# Mutating a nanobody against a Streptomyces alpha/beta hydrolase

The target was an alpha/beta hydrolase, or possibly one domain of it, from an unclassified Streptomyces.

Target sequence: MARIVRSVHLWGREKLSCFEVTPDGSATERERVVLLHGGGPADSKEPSLALAEDFAALGFHVIGLDFMGSGRSSGPWSEMTLNRRQDQAASLIDARVPAGSPLILIGFSMSGQTAADLVGRFGDRVQRIALCAPGVYARTVRDTPFGDDAFSDLVFNRPELWPDSPALEVLATFHGRTLLVLPGHDEAVPPGMAGLIERSVRSNPRSSTLVIDGAGHLLDHWLAGHPEDRKSVTDGLLNDIRP

Its binding site combined a helical stretch from Asp149 to Asn157, a loop from Gly39 to Asp43, and nearby residues including Trp77, Tyr137, Leu218 and His221. The binder was a 126-residue nanobody, numbered here sequentially along its chain and not by an antibody scheme.

Starting nanobody: QVQLVESGGGLVQAGGSLRLSCAASGRTSSSYAMGWFRQAPGKEREIVGAISRSGSTTYYADSVRGRVTISRDYAQNTVYLQMNSLKPEDTAVYYCAAGQSMWDLLHGGDLYPAYWGQGTQVTVSS

Computed backbone of the complex, before any changes:
Amino acid sequence: MARIVRSVHLWGREKLSCFEVTPDGSATERERVVLLHGGGPADSKEPSLALAEDFAALGFHVIGLDFMGSGRSSGPWSEMTLNRRQDQAASLIDARVPAGSPLILIGFSMSGQTAADLVGRFGDRVQRIALCAPGVYARTVRDTPFGDDAFSDLVFNRPELWPDSPALEVLATFHGRTLLVLPGHDEAVPPGMAGLIERSVRSNPRSSTLVIDGAGHLLDHWLAGHPEDRKSVTDGLLNDIRP
Amino acid sequence: QVQLVESGGGLVQAGGSLRLSCAASGRTSSSYAMGWFRQAPGKEREIVGAISRSGSTTYYADSVRGRVTISRDYAQNTVYLQMNSLKPEDTAVYYCAAGQSMWDLLHGGDLYPAYWGQGTQVTVSS
């Protein structure tokens, strides 16, 4: 039975709510799993707890956080930026994951960008990524506060900017295992953006795509209630059947 | 607490126009991004469009882009959906929603908007 520990991680003046899910017994030399929720103020780490427990049952130590302004974390969501998301996640990893331990990153929605940013930051330490209904965002919005109307306009109304995402370059050159998890219909991620991501991921021979029929964009919420689909995600991410 | 009440629905001929209103009561709606959604029989509820808290940024779904306009009247605490060139496929129950951000409205499905109205029926006859 996995042990769940809830705690606070300090990031500057902010208190970031976290959970750690520890496997029963000793799971030495396993990669550490990091769960990264979507970009909205109503997103949180809690829908991914069941997935965290599934990884822990397989012997993995799992950590998750609420980013500033989301869930139970302090601070205003309106002052978040894409760069601050990667900084907060990296700060937690530095504090809670031993420096030599390999990483598995699981990113939902906006955290497709965050996971890619962390691949860039941690390099070969990142061994596997799962991108769940992911989005990618142009260089020009990396430091734009989420509460600024310019952020919403650039993200939702400027599709010509999507190809200028640093995440696409990272995903195209990443050498680890990549699982692209797509809902049967995604009311939030446009086909144009999804196509860019699929093309970048496809250049990696250790990549594959899992489609979860019946699910919509909020895959973390879907997976919370669907154990067979959670198993498909863990199997797809951990079983490198094809070179 | 915010309560949202839609009005202005009804029967209209194809090619016609209709203006829906969403009156907010309780706390001011200026603290929220506002959205319009619709649900046709047998279909999932879908976004029609959204407007930021300040009103300076709007979003419209591709199926309605160019035919609808969302606007806000902060003094009356009301959000409008102007629909033009209506088609029979626009027939649906139309809902107003409030979210902490446009992000929650566009990515949150039914779950993340903080408040929903009861809906108003729009029927477009051929």
């Amino acid at each position: 039975m996995a042990r769940i520990v809830r705690s606070v991680h300090l990031w500057g003046r902010e208190k970031l709510s976290c959970f750690e899910v520890t496997p029963d017994g000793s799971a030495t030399e396993r990669e550490r799993v990091v769960l990264l929720h979507g970009g909205g103020p109503a997103d949180s780490k809690e829908p991914s707890l069941a997935l965290a427990e599934d990884f822990a049952a397989l012997g993995f130590h799992v950590i998750g956080l609420d980013f500033m302004g989301s869930g139970r974390s302090s601070g205003p969501w309106s002052e978040m930026t894409l760069n601050r998301r990667q900084d907060q996640a990296a700060s937690l990893i530095d504090a809670r994951v031993p420096a030599g331990s390999p990483l598995i990153l699981i990113g939902f929605s906006m955290s497709g960008q965050t996971a890619a940013d962390l691949v860039g930051r941690f390099g070969d330490r990142v061994q596997r990524i799962a991108l769940c209904a992911p989005g990618v965002y142009a260089r020009t919005v990396r430091d734009t506060p989420f509460g600024d109307d310019a952020f919403s306009d650039l993200v939702f109304n400027r599709p010509e900017l999507w190809p200028d995402s640093p995440a696409l370059e990272v995903l195209a050159t990443f050498h680890g295992r990549t699982l692209l998890v797509l809902p049967g219909h995604d009311e939030a991620v446009p086909p144009g953006m999804a196509g860019l991501i699929e093309r970048s991921v496809r250049s990696n021979p250790r990549s594959s795509t899992l489609v979860i029929d019946g699910a919509g964009h909020l895959l973390d919420h879907w997976l919370a209630g669907h154990p067979e689909d959670r198993k498909s995600v863990t199997d797809g991410l951990l079983n490198d059947i094809r070179p | 607490q915010v309560q949202l009440v839609e009005s202005g629905g009804g029967l209209v001929q194809a090619g016609g126009s209709l203006r829906l209103s969403c009156a907010a009561s309780g706390r001011t709606s200026s603290s929220y991004a506002m959205g319009w959604f619709r649900q046709a029989p047998g279909k999932e509820r879908e976004i029609v469009g959204a407007i930021s808290r300040s009103g300076s940024t709007t979003y419209y779904a591709d199926s309605v882009r160019g035919r609808v306009t969302i606007s806000r009247d902060y003094a009356q605490n009301t959000v409008y959906l102007q629909m033009n060139s209506l088609k029979p496929e626009d027939t649906a129950v139309y809902y107003c929603a409030a979210g902490q951000s446009m992000w929650d409205l566009l990515h949150g499905g039914d779950l993340y908007p903080a408040y929903w109205g009861q809906g108003t029926q729009v029927t477009v006859s051929s």

The nanobody's CDR2 loop met the helical stretch, while CDR3 covered the rest of the site. All structures and binding outcomes below were computed, not measured. Each design was made from, and compared with, the best one so far, called the template.

## Y112F

Note on Y112F: predicted binding fell sharply. The nanobody's Tyr112, in CDR3, had packed against target Ala42, Asp43, Leu218 and His221 and hydrogen-bonded to Asp43 and His221. Phenylalanine keeps the ring but lacks the hydroxyl, and the variant could not be placed reliably on the target. This template may have depended on those polar contacts to hold its pose.

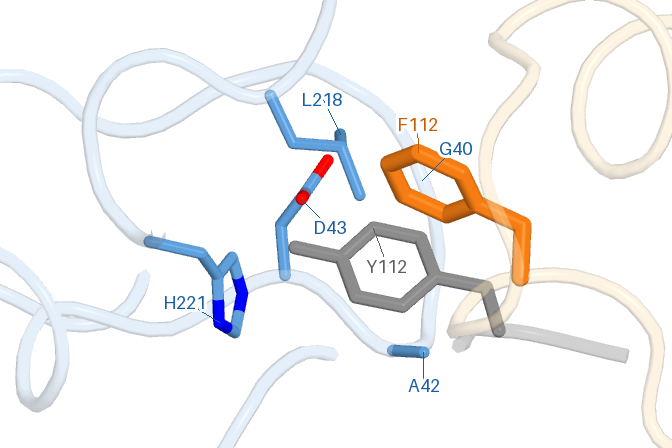
Y112F near target Ala42, Asp43, Leu218 and His221, with the old side chain gray, the new one orange and target residues blue. Only one of the repeated predictions is pictured each time, with dashes for its possible hydrogen bonds; some don't hold up in repeat predictions, and the text doesn't count them.

## W103Y

The W103Y variant was predicted to be a much weaker binder than the template. Trp103 in CDR3 had nestled among target Gly39, Gly40, Trp77, Met110, Tyr137, Phe151 and Phe156. Tyrosine kept most of these neighbors, traded packing on Tyr137 for a hydrogen bond, and added a backbone hydrogen bond to Ser152. Meanwhile, the nanobody's Thr57 lost its hold on Ser152 and the Asp149 backbone. The smaller, more polar ring probably filled this largely hydrophobic pocket less well.

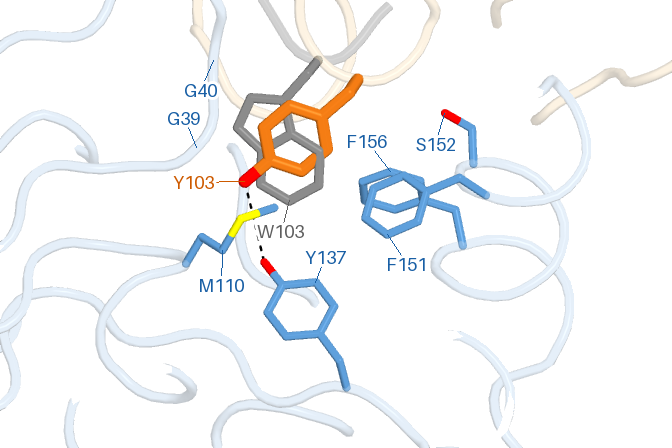
W103Y among target Gly39, Gly40, Met110, Tyr137, Phe151, Ser152 and Phe156.

## M102L

The M102L variant looked like a worse binder than the template in the predictions. Met102 in CDR3 had only grazed target Ser152 and Phe156, whereas leucine packed against Ser152 alone. Its branched side chain may have fitted less easily than flexible methionine, though such light contacts explain little.

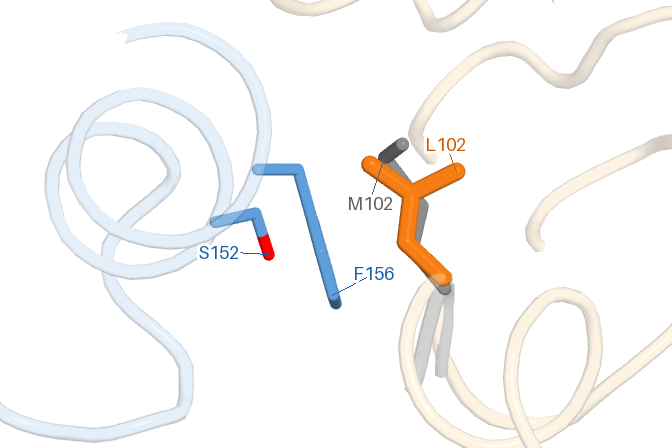
M102L beside target Ser152 and Phe156.

## S54H + Y112I

Note on S54H + Y112I: computed binding dropped steeply. Ser54 in CDR2 had hydrogen-bonded to target Asp149, and histidine put a bulky ring in its place. Isoleucine removed both the ring and the hydroxyl that Tyr112 had presented around target Asp43 and His221. No dependable complex emerged, and either mutation could have been responsible.

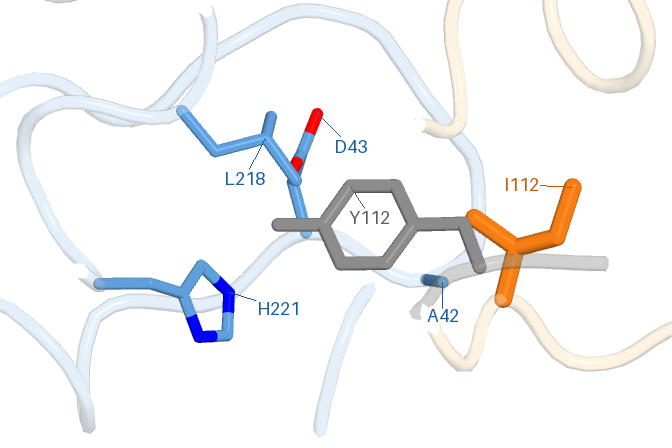
Y112I near target Ala42, Asp43, Leu218 and His221.

## Y59F

The Y59F variant was predicted to bind about as well as the template. Tyr59 in CDR2 had rested against target Phe156, and phenylalanine did the same. The ring apparently supplied the contact, with little help from the hydroxyl. With no gain, the template kept its tyrosine.

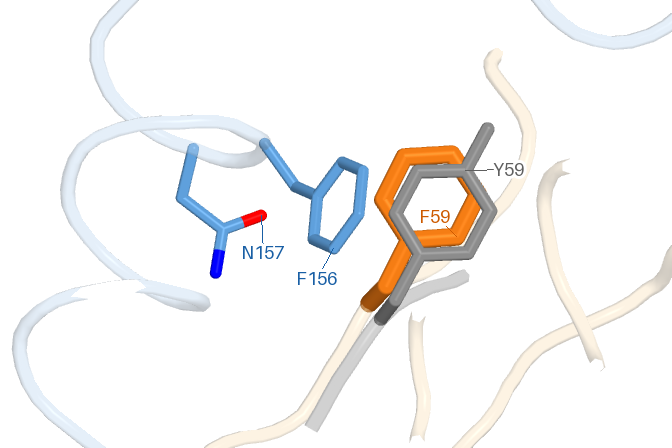
Y59F beside target Phe156 and Asn157.

## S101Q + L111I

The S101Q + L111I variant looked like a far worse binder, with no trustworthy modelled pose. In CDR3, Ser101 had sat against target Pro41 and Trp77, and Leu111 against Leu218 and His221. Glutamine needs more room than serine, while isoleucine branches closer to the backbone than leucine. Either could have spoiled a close fit.

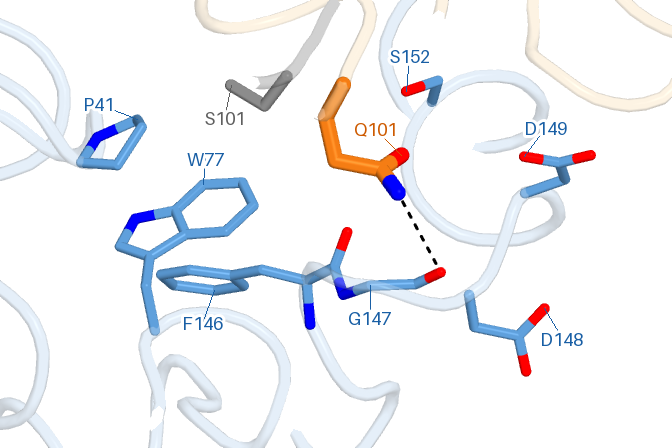
S101Q with target residues including Pro41, Trp77 and Phe146.

## M102S

Note on M102S: predicted binding went down heavily, and the nanobody found no reliable placement. Met102's slight contact with target Ser152 and Phe156 did not account for so large a loss. Since leucine had also fared poorly, methionine's long, flexible, nonpolar side chain may have helped support the shape of CDR3.

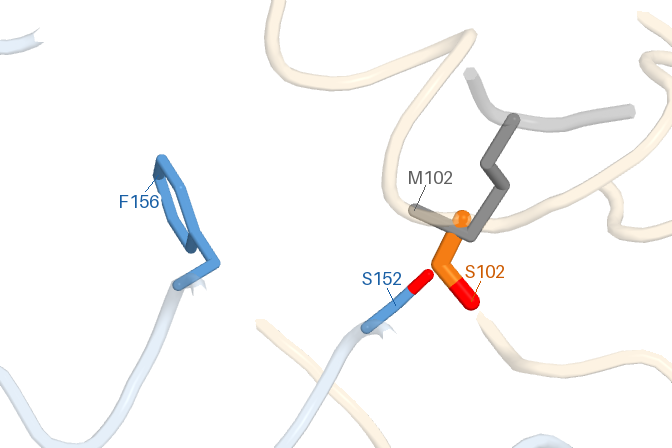
M102S beside target Ser152 and Phe156.

## S54G + S101R

The S54G + S101R variant was computed to be a far weaker binder than the template. Glycine removed the nanobody hydroxyl that had reached target Asp149, and arginine brought a long, charged side chain to the spot against target Pro41 and Trp77. The pose became uncertain, and a lost hydrogen bond could not be distinguished from crowding as the cause.

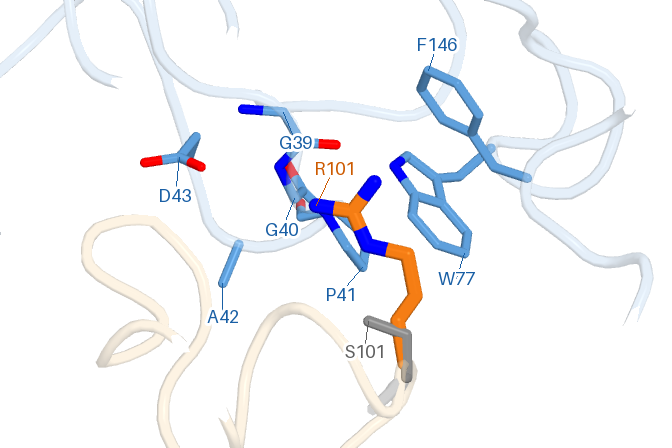
S101R, laid onto the template's pose, near target Pro41, Asp43, Trp77 and Phe146.

## Y59R + S101N

The Y59R + S101N variant looked like a much worse binder, again without a credible predicted complex. Arginine replaced the nanobody's aromatic partner for target Phe156, and asparagine enlarged the side chain facing target Pro41 and Trp77. Each design that enlarged Ser101 had fared badly, suggesting limited room, but each had also carried another mutation.

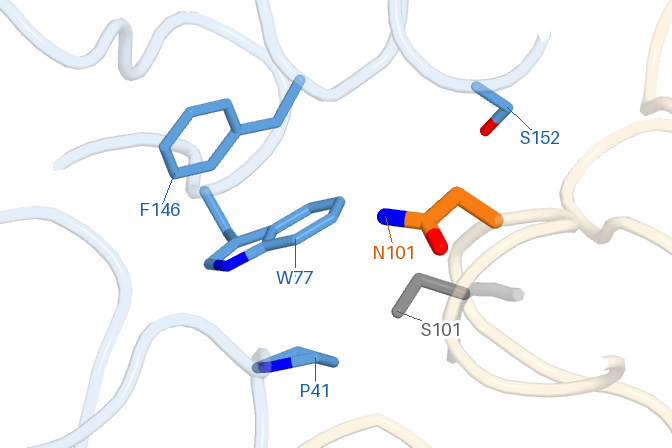
S101N near target Pro41, Trp77, Phe146 and Ser152.

## Q100F + Y112T

Note on Q100F + Y112T: expected binding fell by a wide margin. Gln100 in CDR3 had just brushed target Pro41, and phenylalanine added hydrophobic bulk there. Threonine offered a hydroxyl at position 112, but was probably too short to reproduce tyrosine's contacts around target Leu218 and His221. The variant had no convincing pose, and the two effects could not be separated.

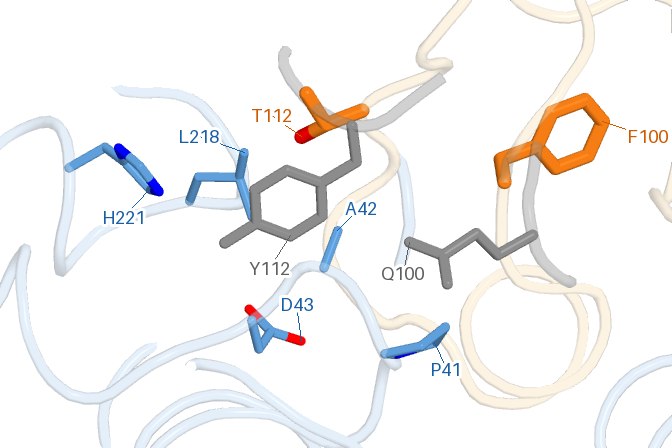
Q100F and Y112T, laid onto the template's pose, near target Pro41, Ala42, Asp43, Leu218 and His221.

## S54Y

The S54Y variant was predicted to be a much weaker binder than the template. The nanobody's Ser54 had hydrogen-bonded to target Asp149, which tyrosine scarcely reached. New packing between the nanobody's Ser56 and Asp149 did not compensate. Both side chains carry a hydroxyl, but tyrosine probably held it too far from the backbone to meet the carboxylate.

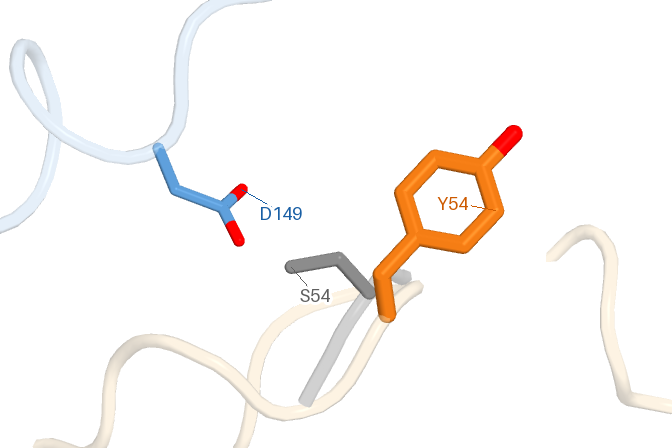
S54Y beside target Asp149.

## S56R

The S56R variant looked like a better binder than the template in the predictions. Ser56 in CDR2 had hydrogen-bonded to target Asp149. Arginine instead formed a salt bridge with that residue and packed against it, and the nanobody's Thr57 gained packing there too. Pairing a positive side chain with the negative carboxylate probably explained the improvement. This design became the template.

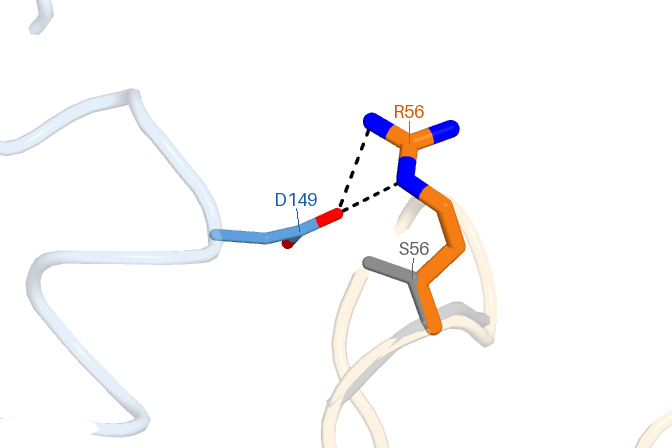
S56R beside target Asp149.

## S52T + D110T

Note on S52T + D110T: predicted binding went up. In CDR2, Thr52 kept serine's hydrogen bond to target Asp149 and added packing, plausibly through its extra methyl group. The nanobody's Thr57 also gained hydrogen bonds to Asp149, although its Asp104 now lay near the like charge of target Asp43.

Position 110 in CDR3 made no lasting target contact as either aspartate or threonine. Removing its negative charge could still have helped near an acidic site or altered the loop, so neither mutation could take sole credit. Both joined S56R in the new template.

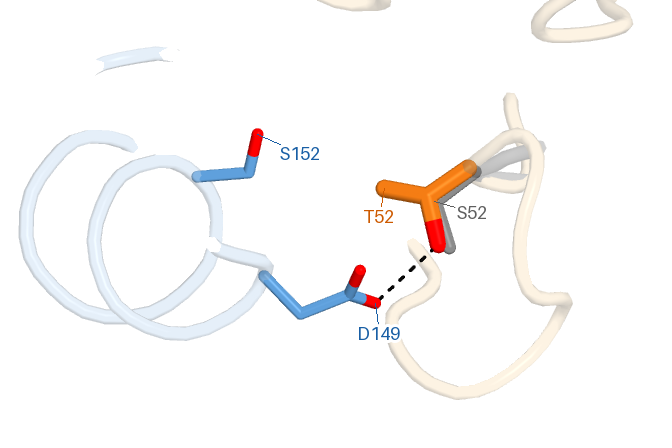
S52T beside target Asp149 and Ser152.

## Y112F on the updated template

This time, the Y112F variant was about the same as the template in predicted binding. Phe112 lost the hydrogen bonds to target Asp43 and His221 but kept its packing against them, Ala42 and Leu218. The same mutation had been very costly in the starting nanobody. Perhaps the firmer CDR2 grip now held the pose without the hydroxyl, a reminder that a mutation's effect depends on its background. Tyr112 was retained.

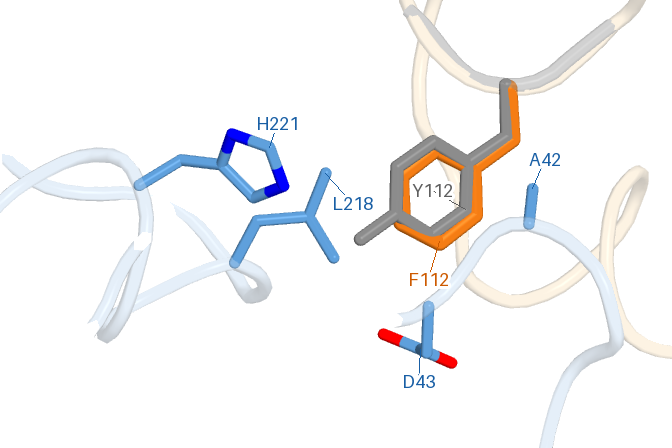
Y112F near target Ala42, Asp43, Leu218 and His221.

## L106Y + L111Y

The L106Y + L111Y variant looked like a far worse binder than the template when modelled. In CDR3, Tyr106 kept leucine's contact with target Phe156 and added packing on Ala188 and a hydrogen bond to its backbone. Tyr111 still lay against target Leu218 and His221. Elsewhere in the nanobody, however, Thr57 lost hydrogen bonds to Asp149, and Trp103 lost contact with Phe151. One or both larger rings may have shifted the binder, gaining local contacts at the expense of more valuable ones.

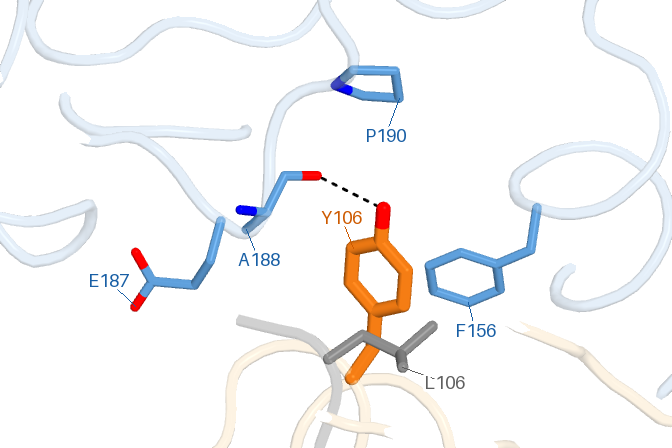
L106Y near target Phe156, Glu187, Ala188 and Pro190.

## The final design

The best design carried S52T + S56R + D110T and was predicted to bind far better than the starting nanobody, with a confidently modelled interface. Arg56's salt bridge was not among the contacts of the final model, so that particular interaction remained uncertain.

Final nanobody: QVQLVESGGGLVQAGGSLRLSCAASGRTSSSYAMGWFRQAPGKEREIVGAITRSGRTTYYADSVRGRVTISRDYAQNTVYLQMNSLKPEDTAVYYCAAGQSMWDLLHGGTLYPAYWGQGTQVTVSS

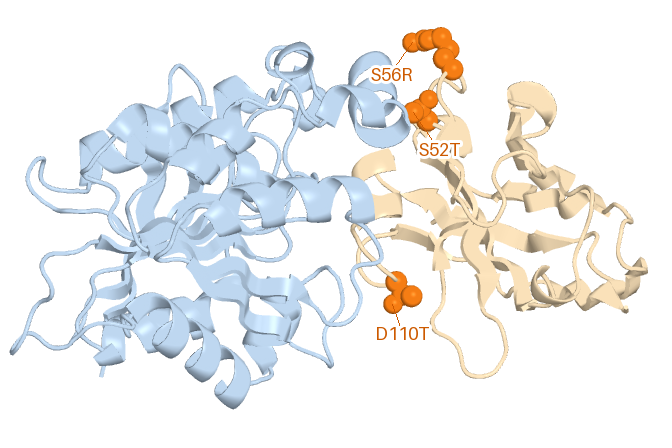
The whole final complex, with the target pale blue, the nanobody pale orange and the side chains that differ from the start as orange spheres.

## What the target wants from a binder

The predictions favored surrounding target Asp149 with short hydroxyl side chains at binder positions 52, 54 and 57, with arginine at 56. Threonines at 52 and 110 helped as a pair. In CDR3, they favored tryptophan at 103 for the hydrophobic pocket and methionine at 102. Either tyrosine or phenylalanine served at 59 against target Phe156. At 112, an aromatic ring suited the patch around target Leu218 and His221, and tyrosine was the safer choice across templates.

The predictions argued against a bulky residue at 54 or a smaller ring at 103. On evidence from paired mutations only, they also favored keeping serine at 101 and leucines at 106 and 111. New hydrogen bonds did not pay off in designs that loosened the binder's hold on target Asp149.